Side-chain swaps in a nanobody against a Polyangium DUF6968 protein

The target was a DUF6968 domain-containing protein from Polyangium, possibly a single domain of it. All structures and binding effects here came from computation and are not experimental findings.

Target sequence: MKAKSKTPVKKLPPSWIAEREYTRLDVPGRVVVRIGCPEPDPIKSAHGEVWRCPLQIEGLDLTQIEDLRLDKDAPLFGYGVDSMDALKNAFRSIHVLLKRHGTPLRWERTQEETFGLPVQVPTGYGVEFDRRMEEVINAIDAAISERLRPFYEQMERYEARRKARKKPRTE

Starting nanobody: QVQLVESGGGLVQSGDSLRLSCTASGRTFGIYIMGWYRQAPGKRRELVADITYSGRTNYADSVKGRFTISRDNTKDTVYLQMNSLKPEDTAVYYCNAFDLNKDVDYWGKGTQVTVSS

Residues are numbered sequentially along each chain, not by an antibody scheme. The starting design used all three CDR loops. In CDR1, Phe29 lay against the target's strands and neighboring loops, while Tyr32 and Ile33 met target Leu68. In CDR2, Asp50 and Arg56 formed salt bridges with target Arg69 and Asp71, respectively. CDR3 ran along a target helix, where its Asp103 paired with target Lys99 and Arg100. Each mutant was compared with the working design, the best one up to that point.

1. The first mutant combined Asn58 to Gly in CDR2 with Phe98 to Tyr and Asn101 to Tyr in CDR3. On the target, Asn58 had touched Arg69, Phe98 had met Leu68 and Arg100, and Asn101 had rested on Asn89 and hydrogen-bonded to Ser93 and the Tyr79 backbone. Computed binding went up, and this became the working design. Gly58 hardly reached the target, but Tyr98 added a hydrogen bond to target Arg100. Tyr101 kept the backbone bond and spread over target Gly78, Asn89 and Arg92. Either tyrosine may have helped, though no swap was tested alone.

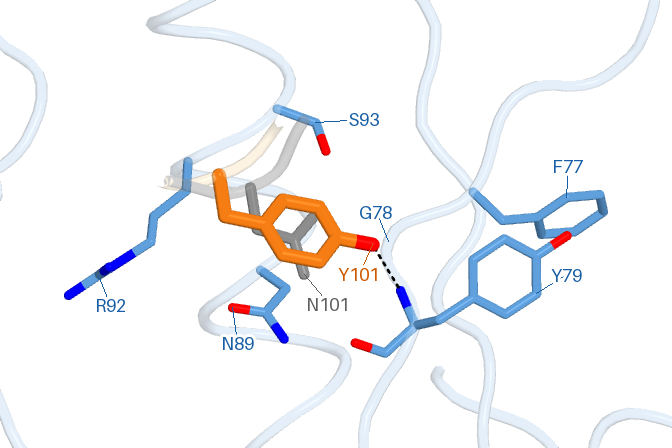
Asn101 to Tyr near target Tyr79, Asn89 and Arg92, with the old side chain gray, the new one orange and target residues blue. Dashes in these pictures mark polar contacts in a single prediction; the discussion ignores those that don't recur across predictions.

2. Phe29 to Ile changed the CDR1 residue covering target His47, Val50, Tyr79, Gly80 and Val81. The mutant ranked far worse and was dropped. It had no reliable placement on the target, so there were no new contacts to read. Possibly this version of the interface depended on the broad ring.

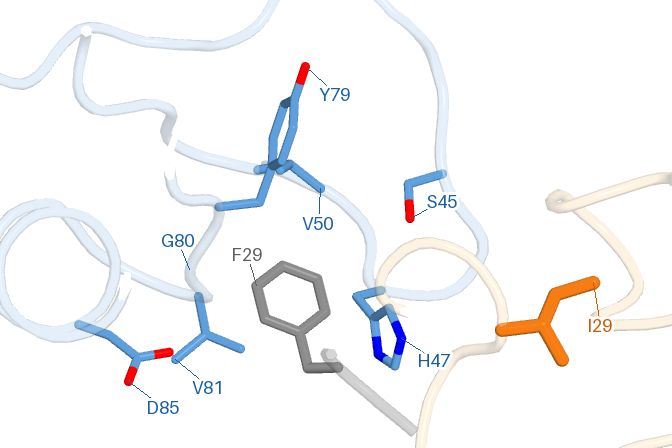
Phe29 to Ile, laid onto the earlier pose, near target His47, Val50 and Tyr79.

3. In CDR2, Tyr53, which leaned on target Tyr79, was swapped to Val. This was expected to hurt binding badly and was not kept. The complex could not be modelled with confidence. A short, branched side chain may have lacked the reach to meet the target's ring.

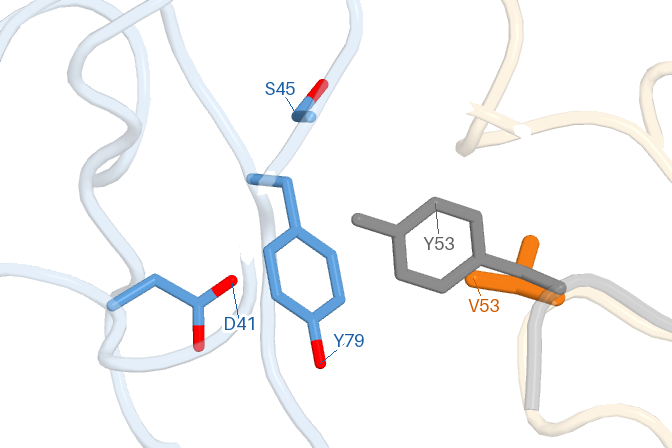
Tyr53 to Val, laid onto the earlier pose, with target Asp41, Ser45 and Tyr79.

4. Tyr32 to His was paired with Tyr53 to Arg. Tyr32 had rested against target Leu68 and hydrogen-bonded to its backbone, while Tyr53 had touched target Tyr79. The mutant was predicted to bind more tightly and became the working design. His32 and Arg53 reproduced those contacts, while binder Thr28 and Phe29 lost theirs with target His47. Arginine's length and flat tip may suit an aromatic neighbor, but the contacts did not explain the gain or show which swap supplied it.

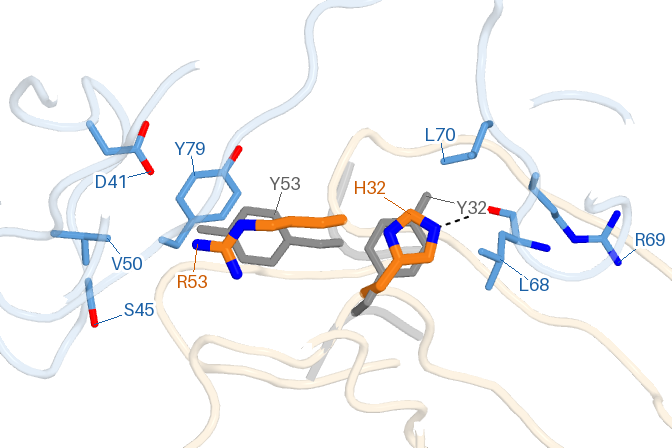
Tyr32 to His and Tyr53 to Arg, near target Leu68 and Tyr79.

5. Leu100 to Phe enlarged a CDR3 side chain lying against Ser93 and Val96 of the target helix. Computed binding went down, so Leu100 stayed. The ring kept those neighbors and also reached target Leu68 and Leu97. Wider contact was not enough, perhaps because a rigid ring fitted the space less comfortably than leucine.

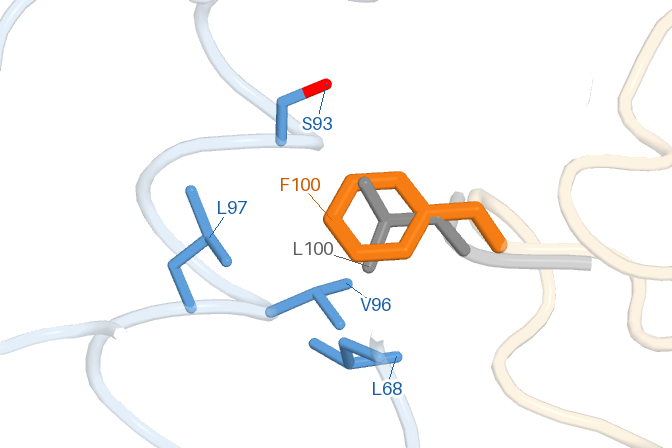
Leu100 to Phe among target Leu68, Ser93, Val96 and Leu97.

6. Lys102 to Gln removed a charge from CDR3, where the lysine touched target Gln120. Predicted binding was essentially unchanged, and the swap was not adopted. Gln102 only grazed its partner. Elsewhere, binder Arg27 gained a salt bridge to target Asp85 but came near the like-charged target Lys88. The lysine's contact probably mattered little, or the changes offset one another.

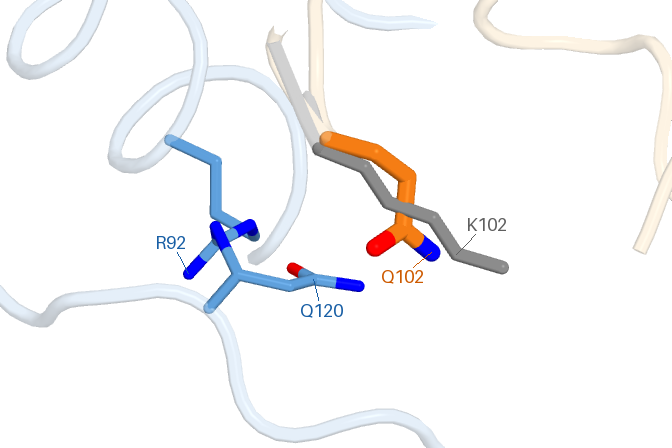
Lys102 to Gln beside target Arg92 and Gln120.

7. Gly58 to Lys in CDR2 came with Tyr98 to Ile in CDR3. Gly58 had scarcely met target Arg69, whereas Tyr98 lay against target Leu68 and Arg100 and hydrogen-bonded to the latter. The pair was computed to be strongly unfavorable and was discarded. Lys58 touched target Arg69, bringing positive charges together, and Ile98 only brushed the tyrosine's former partners. Binder Tyr101 also lost its bond to the target Tyr79 backbone. Repulsion, the missing ring or both could have been responsible.

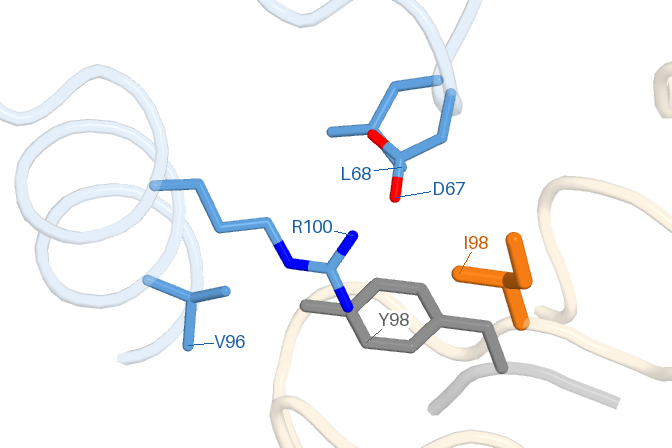
Tyr98 to Ile near target Asp67, Leu68, Val96 and Arg100.

8. Phe29 to Ile was tried again, now with His32 and Arg53 present. Here Phe29 touched target Val50, Tyr79, Gly80 and Val81, but no longer His47. This time the mutant ranked better and became the working design. Ile29 met the same residues, so contacts alone did not explain the reversal from mutant 2. The intervening swaps may have shifted the loop so that a compact hydrophobic side chain fitted better.

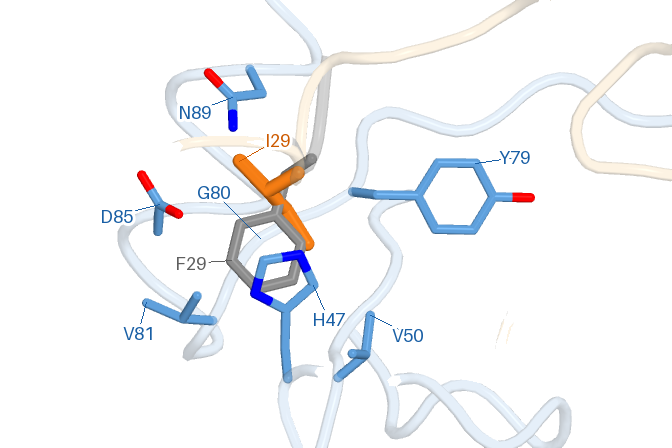
Phe29 to Ile against target Val50, Tyr79, Gly80 and Val81.

9. Leu100 to Phe was repeated in the Ile29 background, where the leucine still sat against target Ser93 and Val96. The mutant was predicted to bind more weakly and was set aside. As before, the ring extended to target Leu68 and Leu97. The same result in both backgrounds suggested a local preference for leucine's shape.

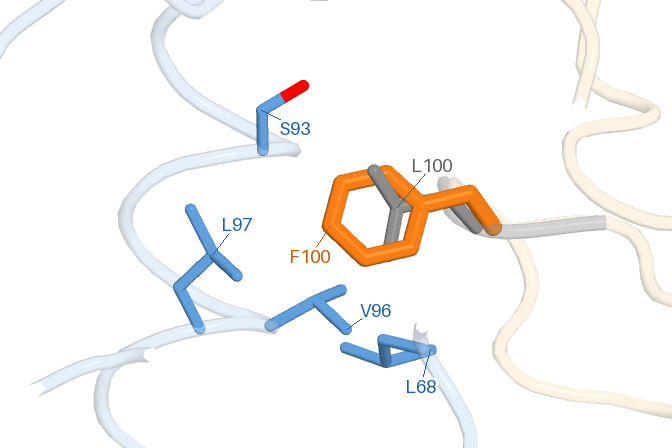
Leu100 to Phe with target Leu68, Ser93, Val96 and Leu97.

10. Asp50 to Lys and Thr57 to Tyr were made together in CDR2. Asp50 had formed a salt bridge with target Arg69, which Thr57 only skimmed. The combination ranked worse, and neither swap was kept. Lys50 hydrogen-bonded to the target Asp67 backbone, and the backbone of Tyr57 bonded to target Arg69. These bonds probably could not make up for turning charge attraction into repulsion, though the swaps were not separated.

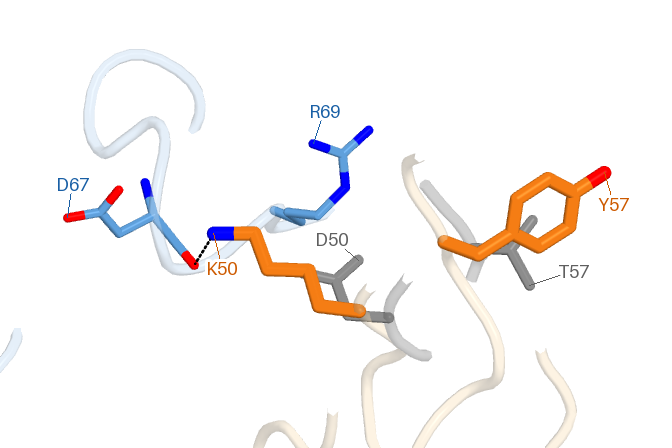
Asp50 to Lys and Thr57 to Tyr near target Asp67 and Arg69.

11. Arg56 to Lys altered the CDR2 residue that paired with target Asp71 and hydrogen-bonded to the target Arg69 backbone. Computed binding held about level, and Arg56 remained. Lys56 lost the hydrogen bond but still touched Arg69 and preserved the salt bridge. A long, positive side chain seemed sufficient here.

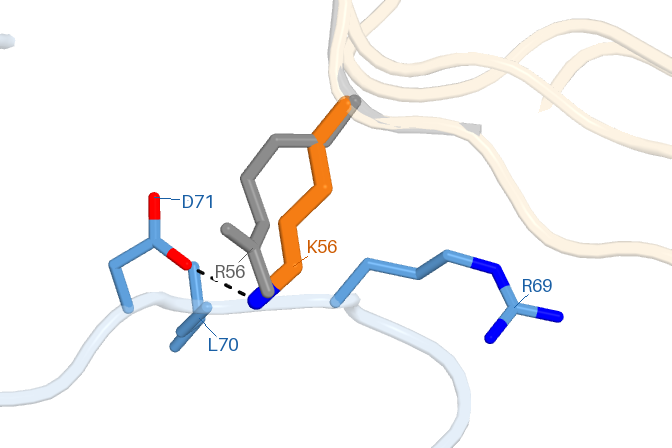
Arg56 to Lys beside target Arg69, Leu70 and Asp71.

12. In CDR1, Ile29 to Phe was combined with Ile33 to Asp. Ile29 had covered the patch around target Val50 and Tyr79, and Ile33 had rested on target Leu68. Computed binding fell sharply, and both isoleucines stayed. Phe29 touched target His47 but missed Tyr79. Asp33 made little contact, and binder His32 lost its bond to the target Leu68 backbone. A carboxylate likely made a poor neighbor for leucine, but the return to Phe29 also undid an earlier gain.

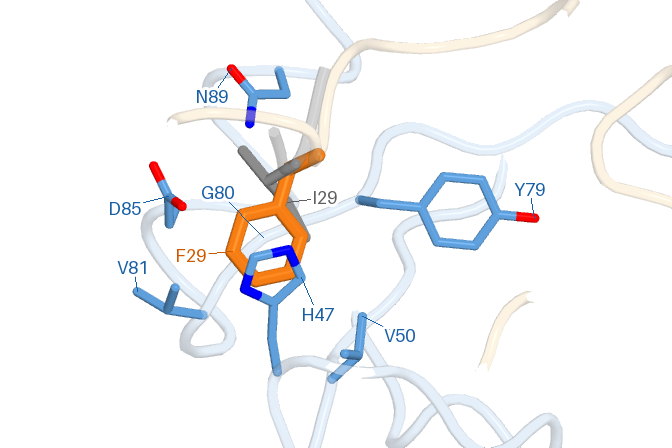
Ile29 to Phe near target His47, Val50, Tyr79 and Val81.

13. Arg27 to His shortened a CDR1 side chain at a position that hydrogen-bonded to the target Thr123 backbone. The swap was computed to be roughly neutral and was not carried forward. His27 had no lasting contact, while binder Gln1 gained a hydrogen bond to target Tyr125. Either that compensated, or the original bond contributed little.

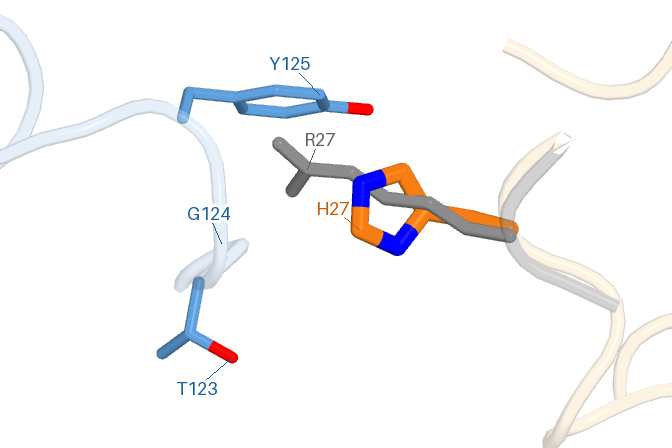
Arg27 to His near target Thr123, Gly124 and Tyr125.

14. Arg27, with the same bond to target Thr123, was next swapped to Asn. The mutant ranked about the same, leaving the working design as it was. Asn27 also failed to hold on to the target, and no replacement contact appeared. Together, these mutants suggested that position 27 carried little of the interface.

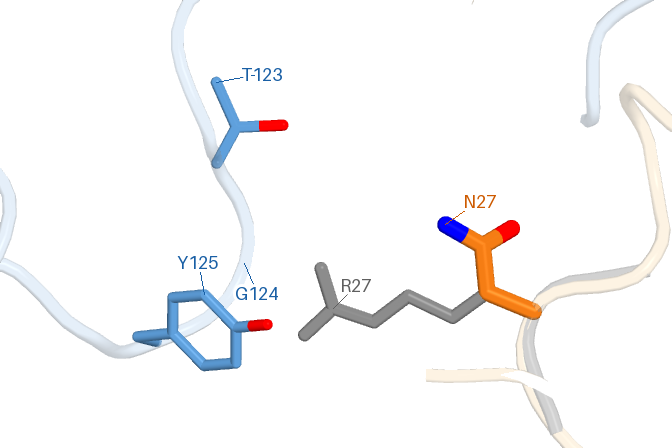
Arg27 to Asn with target Thr123, Gly124 and Tyr125.

15. Asp50 to Asn in CDR2 accompanied Tyr101 to Trp in CDR3. Asp50 had paired with target Arg69, and Tyr101 had touched target Gly78, Asn89, Arg92 and Ser93 while bonding to the Tyr79 backbone. The mutant was predicted to bind much more weakly and was dropped. Asn50 offered a neutral hydrogen bond in place of the salt bridge. Trp101 stayed against Asn89 and Arg92 but lost Gly78, Ser93 and the Tyr79 bond, perhaps through its bulk and lack of a hydroxyl. Either swap could have driven the decline.

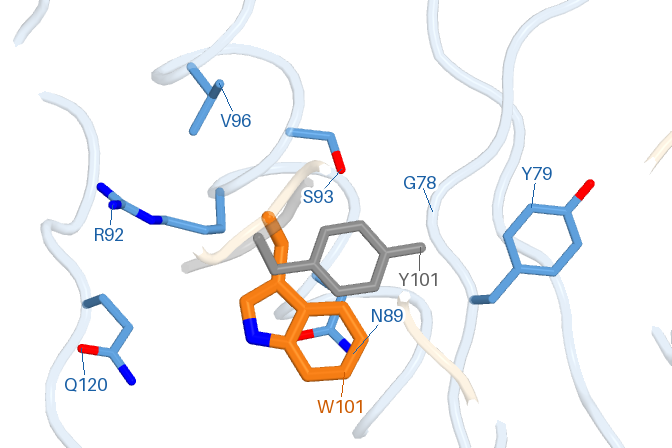
Tyr101 to Trp near target Tyr79, Asn89, Arg92 and Ser93.

The best design overall was mutant 8, which ranked far better than the start and had a confidently predicted interface. It carried Ile29, His32, Arg53, Gly58, Tyr98 and Tyr101.

Final nanobody: QVQLVESGGGLVQSGDSLRLSCTASGRTIGIHIMGWYRQAPGKRRELVADITRSGRTGYADSVKGRFTISRDNTKDTVYLQMNSLKPEDTAVYYCNAYDLYKDVDYWGKGTQVTVSS

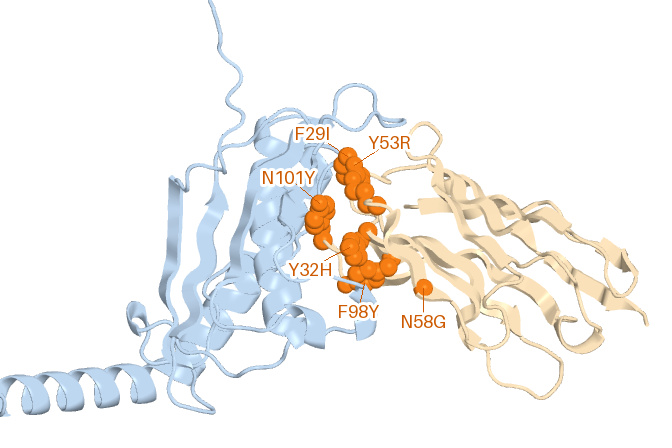
The final complex, with the target pale blue, the binder pale orange and side chains that differ from the start as orange spheres.

Against this target, the predictions favored hydrophobic contact flanked by complementary charges. The patch around target Val50 and Val81 suited a hydrophobic residue at binder position 29, with Ile preferred only once His32 and Arg53 were present. Target Tyr79 suited a far-reaching side chain at 53, and target Leu68 was served by binder His32 and Ile33. Along the target helix, the favored design used tyrosines at 98 and 101, each combining ring contact with hydrogen bonding, and Leu at 100. It also kept an acid at 50 for target Arg69, a base at 56 for target Asp71, and Asp103, never varied, for target Lys99 and Arg100. Binder positions 27 and 102 tolerated the swaps tried.

The predictions argued against Val at 53 and Phe at 100. Less certainly, since these came in pairs, they disfavored losing the acid at 50, placing lysine beside target Arg69, putting Asp at 33, and replacing the CDR3 tyrosines with Ile at 98 or Trp at 101.